# Mutations in an antibody Fv against a phage protein

The target is a phage protein: MTMICAKEFAEWLRHRFSSDTKGVSLTREDVNHLTGRQRLDPGFVNDVHYELMQYGMAFVTDTSRENFYLIPVSQAENWRERLEYHFEKELFCNIIPIEKSG

The starting heavy chain (HC) and light chain (LC), each numbered sequentially: VH: QVQLVQSGAEVKKPGASVKVSCKASGYTFTSHNMHWVRQAPGQGLEWMGYIYKDDGSANYHQNFKDRVTMTRDTSISTAYMELSRLRSDDTAVYYCARGHSSALLVFLFEPWGQGTTVTVSS VL: DIVMSQSPSSLSASVGDRVTITCKSSQSVTDDFVQMKFLAWYQQKPGKSPKLLIYWGSKLYSGVPDRFSGSGSGTDFTLTISSLQPEDFATYYCQQYYTGATFGQGTKLEIK

Structure prediction before any mutation:
């Protein structure tokens, strides 16, 4: 499989999961398979996240980088609480919580 | 080992309701969606809907959405499917089936419950 | 919904035979961008629940004997049993999992 760039992967994720309004989770193996990559550096993950923000979506991982989360920005606080409760870890990606700005 | 154990067979009259239970063991109950699939005698498999793992909300196939209710009780790791206003063509074996945890494989089913036969006759 | 059509609806074969079962979808269940085939095969023995055999079009599920294989892409897929065994008497279903879940009508395999 040809390795795909962050913009292409972000657009594929948006199209594929457009009806999943509560968010989805993917394993690192899933993301590696989808992107044709053996390793996922934080730069790639941040770039995917940046590309998705224009569509109201976030792409984040935990500090272990074993799980990745495609979530609507409106759900970001709910997912942050769940990840911190279960994993005692912070999200890697820079998420700008919309609700905190209000 | 992962197991899904369903409630026993039911005989119902047209117009009644049936509620089938599915008790899960061997995994974290809320880590996977729970699906319901039915099979009429001598027929293929028909997907009915699922319970979303994160919040217990339900998603129904259009053919069933007016008559089916799917719920769960996470304290006893049990999912339920209730079908109302039963007709004779609802006679089938009803299965619960665990969806895969990956979003790529959410509609891939493993394992399945043993099935619950529901017979609707006058 | 994506309609899945199987052929044949039934067949009889002898132990040791090579058998093939085909499955056709009403639209592609292969995502060409990520090169993934959202197609599975299940085996169901009489009185039992379905058992997953193959997913991603060709990947064997854990514990499935290697005499089972899957092939195909786009809308056309094939399940092959290379050397039929007595325990393979069953009905076989294809299933797409690209958009929702829909199953073929089944192929009943009878052992002579």
């Amino acid at each position: 499989m040809t390795m795909i760039c962050a913009k292409e992967f972000a657009e594929w994720l948006r199209h594929r999961f457009s009806s999943d309004t509560k968010g989805v989770s993917l394993t690192r193996e899933d993301v590696n398979h989808l992107t044709g990559r053996q390793r996922l550096d934080p730069g790639f993950v941040n770039d995917v996240h940046y590309e998705l923000m224009q569509y109201g979506m976030a792409f984040v991982t935990d500090t272990s980088r074993e799980n990745f989360y495609l979530i609507p920005v409106s759900q970001a606080e709910n997912w942050r609480e769940r990840l911190e409760y279960h994993f005692e870890k912070e999200l890697f990606c820079n998420i700008i919580p919309i609700e905190k700005s209000g | 080992q992962v197991q899904l154990v369903q409630s026993g067979a039911e005989v119902k009259k047209p117009g009644a309701s049936v509620k089938v239970s599915c008790k899960a063991s061997g995994y974290t109950f809320t880590s996977h969606n729970m699906h319901w699939v039915r099979q009429a005698p001598g027929q293929g498999l028909e997907w009915m809907g699922y319970i979303y793992k994160d919040d217990g909300s339900a998603n129904y196939h259009q053919n069933f959405k007016d008559r089916v209710t799917m719920t769960r009780d996470t304290s006893i790791s049990t999912a339920y499917m209730e079908l109302s206003r039963l007709r004779s063509d609802d006679t089938a074996v009803y299965y619960c089936a665990r969806g895969h945890s990956s979003a790529l494989l959410v509609f891939l089913f493993e394992p399945w419950g043993q099935g619950t036969t529901v017979t609707v006759s006058s | 919904d994506i309609v899945m059509s199987q052929s044949p609806s039934s067949l009889s074969a002898s132990v040791g035979d090579r058998v093939t079962i085909t499955c056709k979808s009403s639209q592609s269940v292969t995502d060409d961008f990520v090169q993934m085939k959202f197609l599975a095969w299940y085996q169901q023995k009489p009185g039992k629940s379905p058992k997953l055999l193959i997913y991603w079009g060709s990947k064997l599920y854990s514990g499935v004997p290697d005499r089972f294989s899957g092939s195909g892409s786009g809308t056309d897929f094939t399940l092959t049993i290379s050397s039929l065994q007595p325990e393979d008497f069953a009905t076989y279903y294809c299933q797409q999992y690209y958009t929702g879940a829909t199953f073929g009508q089944g192929t009943k395999l009878e052992i002579k």

Every structure and outcome here comes from computational prediction, and none from a laboratory measurement.

## The HC loops and LC position 98

The first mutant, S to D at HC position 57, outperforms the starting design in silico. In CDR-H2, the serine's hydrogen bond to target K22 becomes a salt bridge, suggesting that a negative charge suits this lysine better than a neutral hydroxyl. This mutant becomes the current lead.

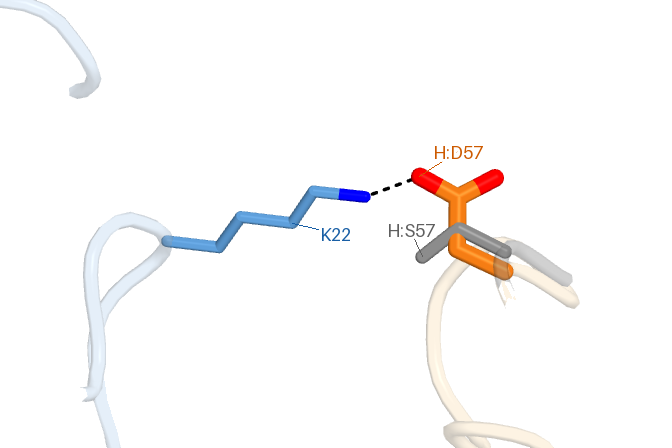
S to D at HC position 57 beside target K22, with the old side chain gray, the new one orange and the target blue. Throughout, dashed lines are the polar contacts of just the one model drawn; only those that persist from model to model count as bonds in the text.

Changing S to P at HC position 101 leaves predicted binding about the same. The CDR-H3 serine has no stable target contact, whereas the proline variant forms a backbone hydrogen bond with target S25. The bond brings no evident benefit, and the mutation is dropped.

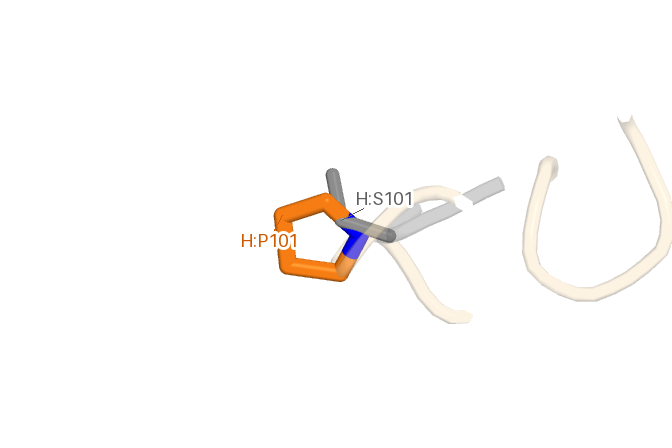
S to P at HC position 101, with no target residue near enough to draw.

A mutant combining K to P at HC position 53 with L to V at HC position 104 is predicted to bind better. HC K53 only grazes target S25, and proline makes no lasting contact. HC L104 rests against target L26, D30 and L34, while the shorter valine meets target W12, F17, L26 and D30, perhaps fitting this largely hydrophobic patch more closely. Elsewhere, HC Y52 gains a hydrogen bond to target R82, and LC K59 a salt bridge with target E29. Neither mutation can be credited alone, and both enter the current lead.

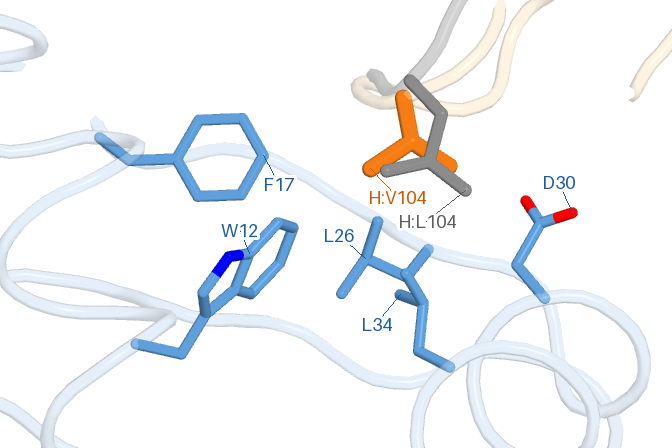
L to V at HC position 104, among target W12, F17, L26, D30 and L34.

Together, S to A at HC position 101 and Y to L at LC position 98 are expected to reduce affinity. The alanine gains a backbone hydrogen bond to target S25. In CDR-L3, leucine keeps the backbone hydrogen bond to target R16 but loses the tyrosine's packing against it. Aromatic rings pair well with arginine, so that loss is a plausible cause.

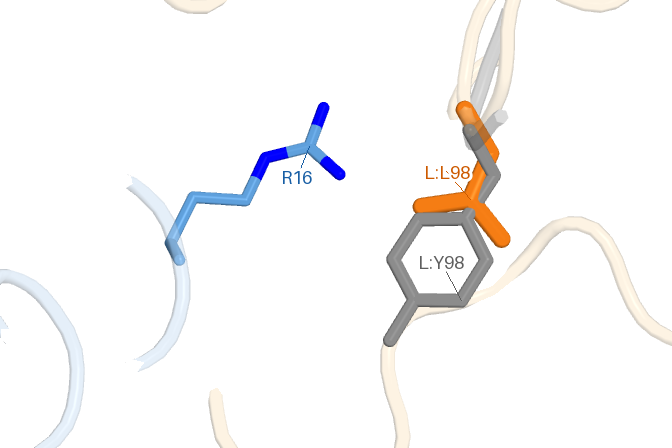
Y to L at LC position 98, beside target R16.

With Y to D at HC position 52 and S to T at HC position 101, the mutant outperforms the current lead in silico. HC position 52 trades its hydrogen bond to target R82 for a salt bridge with target K22, while threonine, like serine, only brushes target S25. The added charge pairing seems the likelier cause, although it is not tested separately. Both mutations are carried forward.

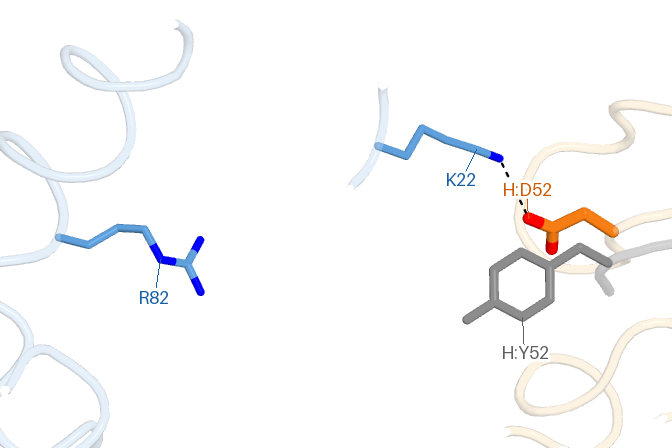
Y to D at HC position 52, with target K22 and R82.

## The LC loops along the target helices

The pairing of F to R at LC position 33 and Y to Q at LC position 98 is predicted to bind worse. In CDR-L1, phenylalanine lies against target E8 and W12, but arginine retains only the tryptophan contact. Glutamine, like leucine before it, keeps the backbone bond to target R16 without the packing. Either loss could contribute.

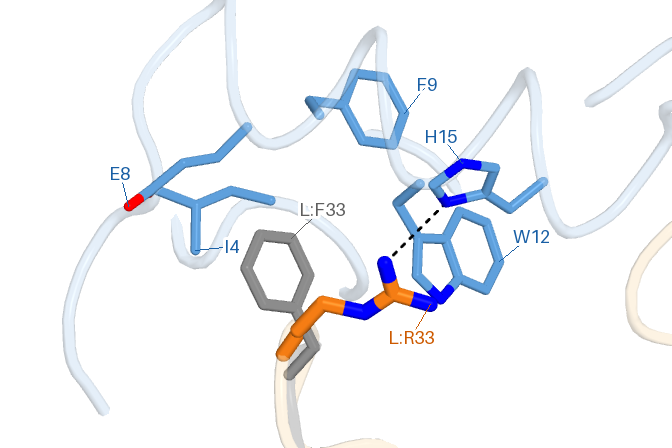
F to R at LC position 33, with target I4, E8, F9, W12 and H15.

Combining F to Y at HC position 107 with F to M at LC position 33 has little effect on expected affinity. Neither ring at HC position 107 engages the target consistently. Methionine preserves the contacts with target E8 and W12 and also reaches target I4, but the current lead stands.

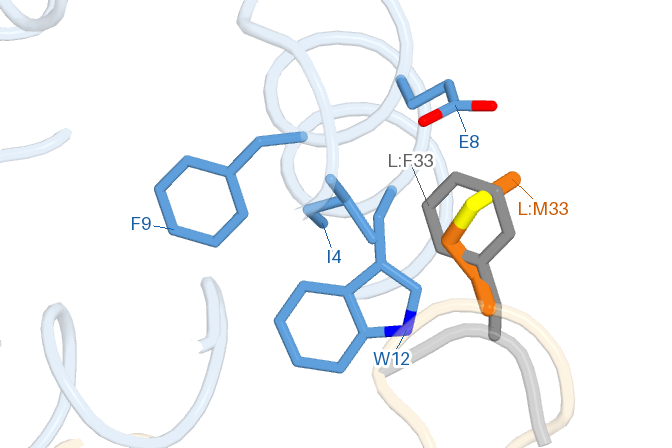
F to M at LC position 33, with target I4, E8, F9 and W12.

On its own, F to M at LC position 33 roughly matches the current lead in silico and is not adopted. Both side chains lie against target E8 and W12, which suggests that a flexible hydrophobic group can replace the ring here.

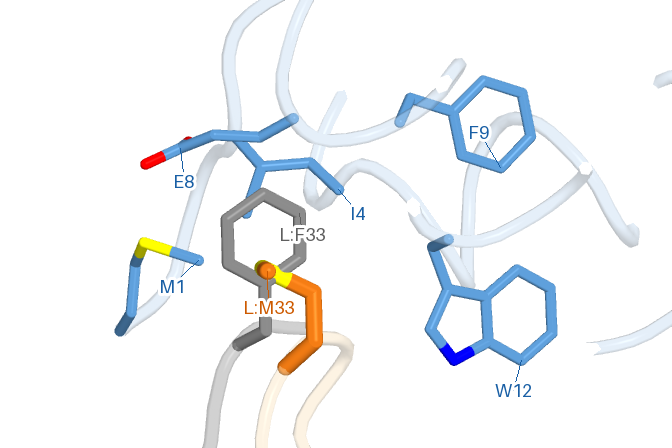
F to M at LC position 33, near target M1, I4, E8, F9 and W12.

The single mutation M to Y at LC position 36 is expected to reduce affinity. Methionine contacts target H33 and L34, whereas tyrosine keeps only the histidine. Its neighbours are affected too: LC F33 loses its packing with target E8, and LC V34 with target W12. The bulkier, stiffer ring may displace CDR-L1 from the helices.

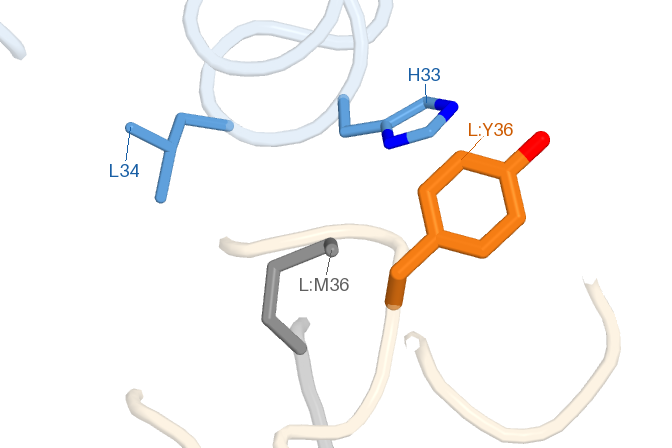
M to Y at LC position 36, beside target H33 and L34.

A mutant carrying Y to D at LC position 97 underperforms in silico. Both residues merely skim target R16, so the new charge yields no salt bridge. Packing is even gained elsewhere, between HC A103 and target L26 and between LC W56 and target E29 and D30. The contacts do not explain this result.

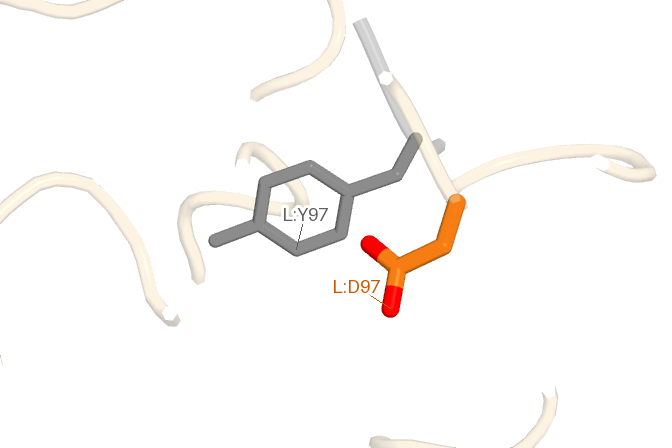
Y to D at LC position 97, with no target residue close enough to show.

Predicted binding is essentially unchanged by H to S at HC position 100 together with F to M at LC position 33. Neither histidine nor serine holds a stable contact with the target, and methionine again covers target E8 and W12. Neither mutation is kept.

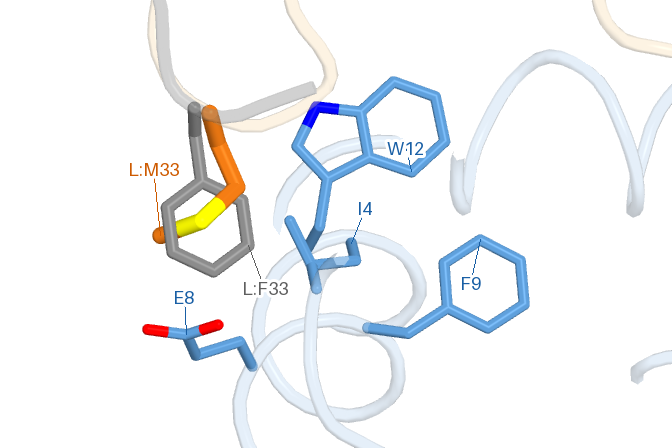
F to M at LC position 33, alongside target I4, E8, F9 and W12.

The mutant with D to R at LC position 31 and Y to F at LC position 97 is predicted to bind far worse. LC D31 both hydrogen-bonds to and packs against target W12, which arginine scarcely reaches. The phenylalanine gives up only a marginal contact with target R16. Losing a short acceptor suited to the tryptophan's ring NH is the more obvious explanation, though LC position 97 has already proved sensitive.

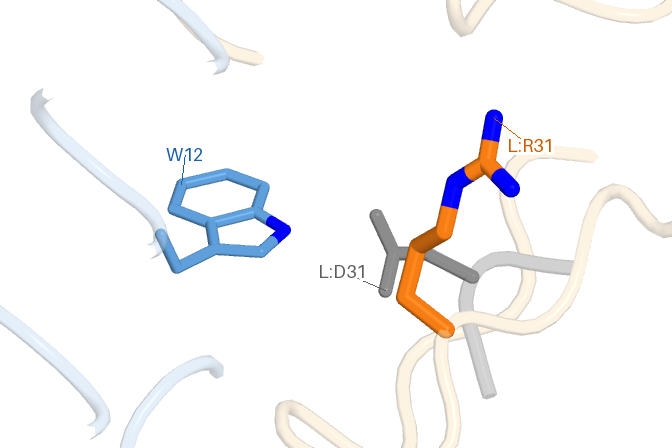
D to R at LC position 31, beside target W12.

## CDR-H3, CDR-L1 and the surrounding loops

When A to L at HC position 103 accompanies D to R at LC position 31, the mutant underperforms by a wide margin in silico. No reliable pose emerges, so its contacts are unknown. In the current lead, HC A103 sits against target F17 and V24 and forms a backbone-to-backbone hydrogen bond with target strand residue S25. Leucine might crowd this pairing, but the arginine, shared with the previous mutant, could account for the loss.

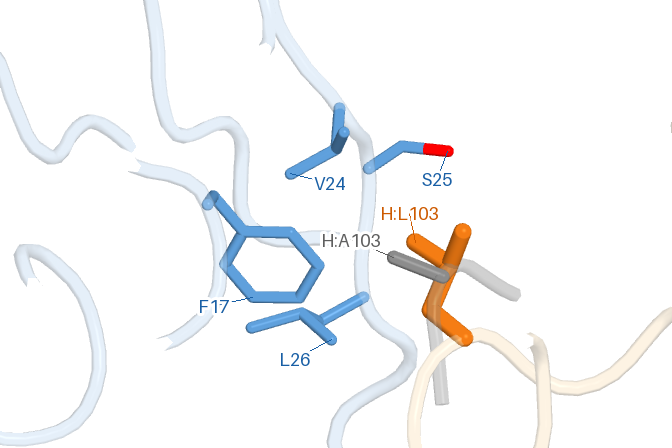
A to L at HC position 103, with target F17, V24, S25 and L26.

Introducing S to T at HC position 102 with F to M at LC position 33 is expected to reduce affinity. Threonine retains the serine's hydrogen bond to target D30 and adds packing with target T27 and D30, while methionine touches target I4, E8 and W12. Since the methionine alone is neutral, threonine is the probable cause. Its extra methyl group may be awkward here, though the contacts reveal no penalty.

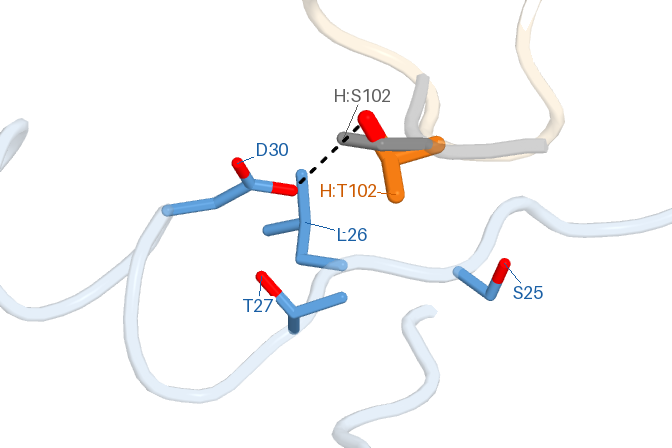
S to T at HC position 102, with target S25, L26, T27 and D30.

A mutant bearing V to Y at LC position 34 and F to I at LC position 38 is predicted to bind much worse, and cannot be placed on the target with confidence. In the current lead, LC V34 nestles against target W12 and L34, whereas LC F38 only grazes target R16. Tyrosine may be too large for the valine's site, although the isoleucine could also disturb the loop.

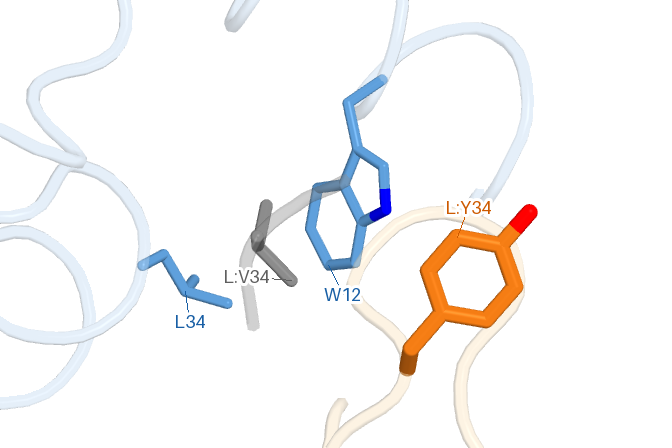
V to Y at LC position 34, with the mutant overlaid on the earlier design's pose beside target W12 and L34.

With D to Y at HC position 57 and F to V at LC position 33, the mutant performs about as well as the current lead in silico and is not retained. By now HC D57 only brushes target K22, which pairs with HC D52 and D55, so tyrosine's lack of contact probably costs little. Valine keeps target W12 and loses target E8, suggesting that the glutamate contact is dispensable.

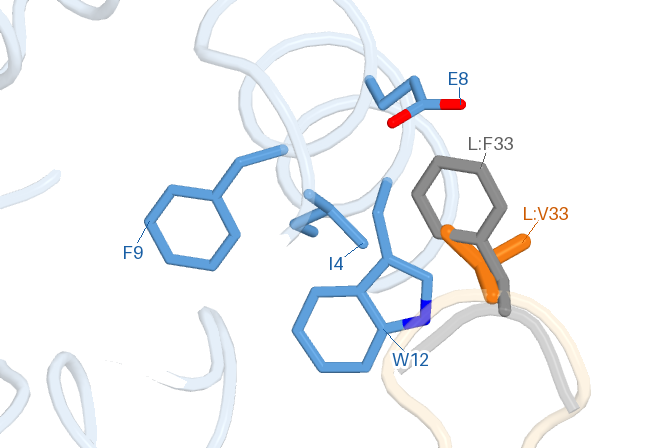
F to V at LC position 33, with target I4, E8, F9 and W12.

The combination of V to H at HC position 104 and F to N at LC position 33 is expected to reduce affinity sharply, and gives no dependable pose. In the current lead, HC V104 contacts target W12, F17, L26, D30 and L34, and LC F33 covers target E8 and W12. Both replacements put polar groups at mostly nonpolar contacts, a likely cost that cannot be divided between them.

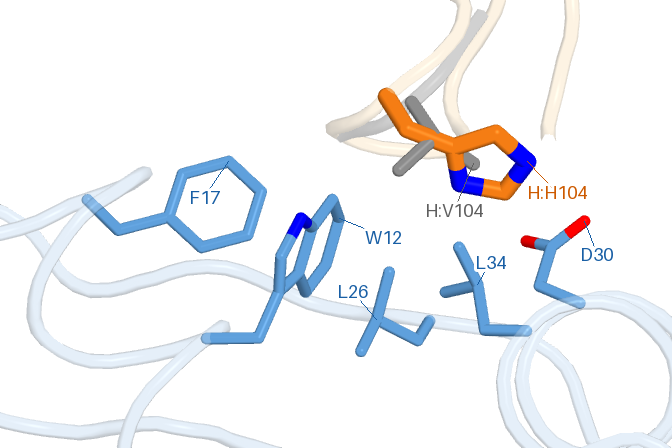
V to H at HC position 104, among target W12, F17, L26, D30 and L34.

Changing D to I at LC position 31 and Y to D at LC position 97 gives a mutant that greatly underperforms in silico. Its pose is too uncertain to assign contacts. An isoleucine side chain cannot accept a hydrogen bond from target W12 as aspartate can, and the mutation at LC position 97 is already unfavorable alone, so both may contribute.

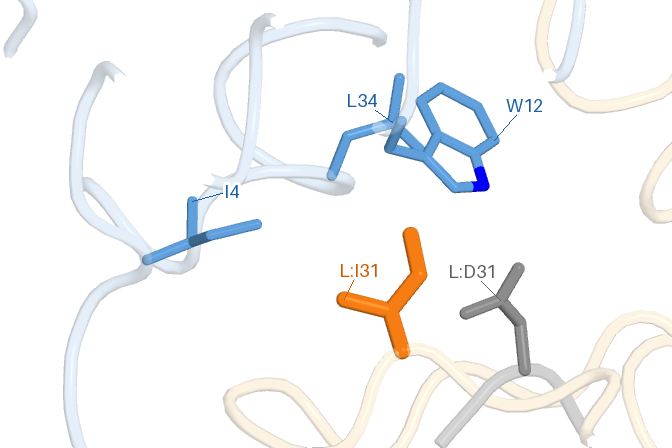
D to I at LC position 31, with target I4, W12 and L34.

## The interface as a whole

The best design carries five HC mutations: Y to D at position 52, K to P at position 53, S to D at position 57, S to T at position 101 and L to V at position 104. Its LC is unchanged. It is predicted to bind far better than the starting design, with moderate confidence in the modelled interface.

Its sequence is: VH: QVQLVQSGAEVKKPGASVKVSCKASGYTFTSHNMHWVRQAPGQGLEWMGYIDPDDGDANYHQNFKDRVTMTRDTSISTAYMELSRLRSDDTAVYYCARGHTSAVLVFLFEPWGQGTTVTVSS VL: DIVMSQSPSSLSASVGDRVTITCKSSQSVTDDFVQMKFLAWYQQKPGKSPKLLIYWGSKLYSGVPDRFSGSGSGTDFTLTISSLQPEDFATYYCQQYYTGATFGQGTKLEIK

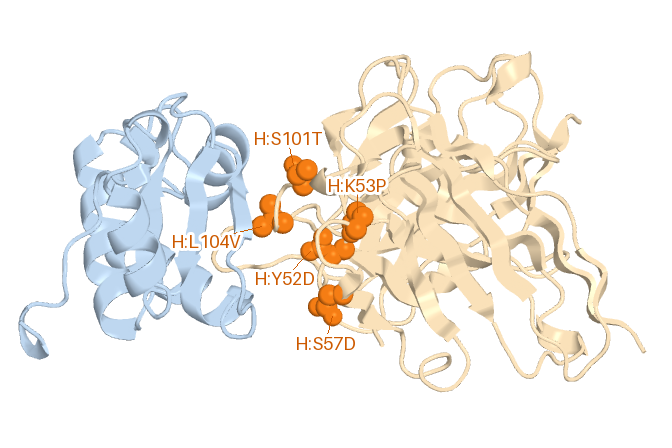
The whole final complex, with the target pale blue, the binder pale orange and side chains that differ from the start as orange spheres.

The predictions favor compact hydrophobic side chains against the target patch around W12, F17, L26 and L34, with valine at HC position 104 and LC position 34 and a flexible methionine at LC position 36. Beside the target strand they favor small residues: HC A103 pairs its backbone with target S25, and HC S102 bonds to target D30.

Around this core, they favor acidic CDR-H2 residues facing target K22, here HC D52 and D55, and a positive LC K59 facing target E29. They also favor a short acceptor, LC D31, at target W12 and an aromatic ring, LC Y98, against target R16. LC position 33 tolerates other hydrophobic residues, while LC Y97 is best retained despite its minimal contact.

The modelled results argue against extra bulk at HC positions 102 and 103 or LC positions 34 and 36, polar groups in the hydrophobic patch, and replacement of LC D31 or Y98, although most of these cautions rest on paired mutations.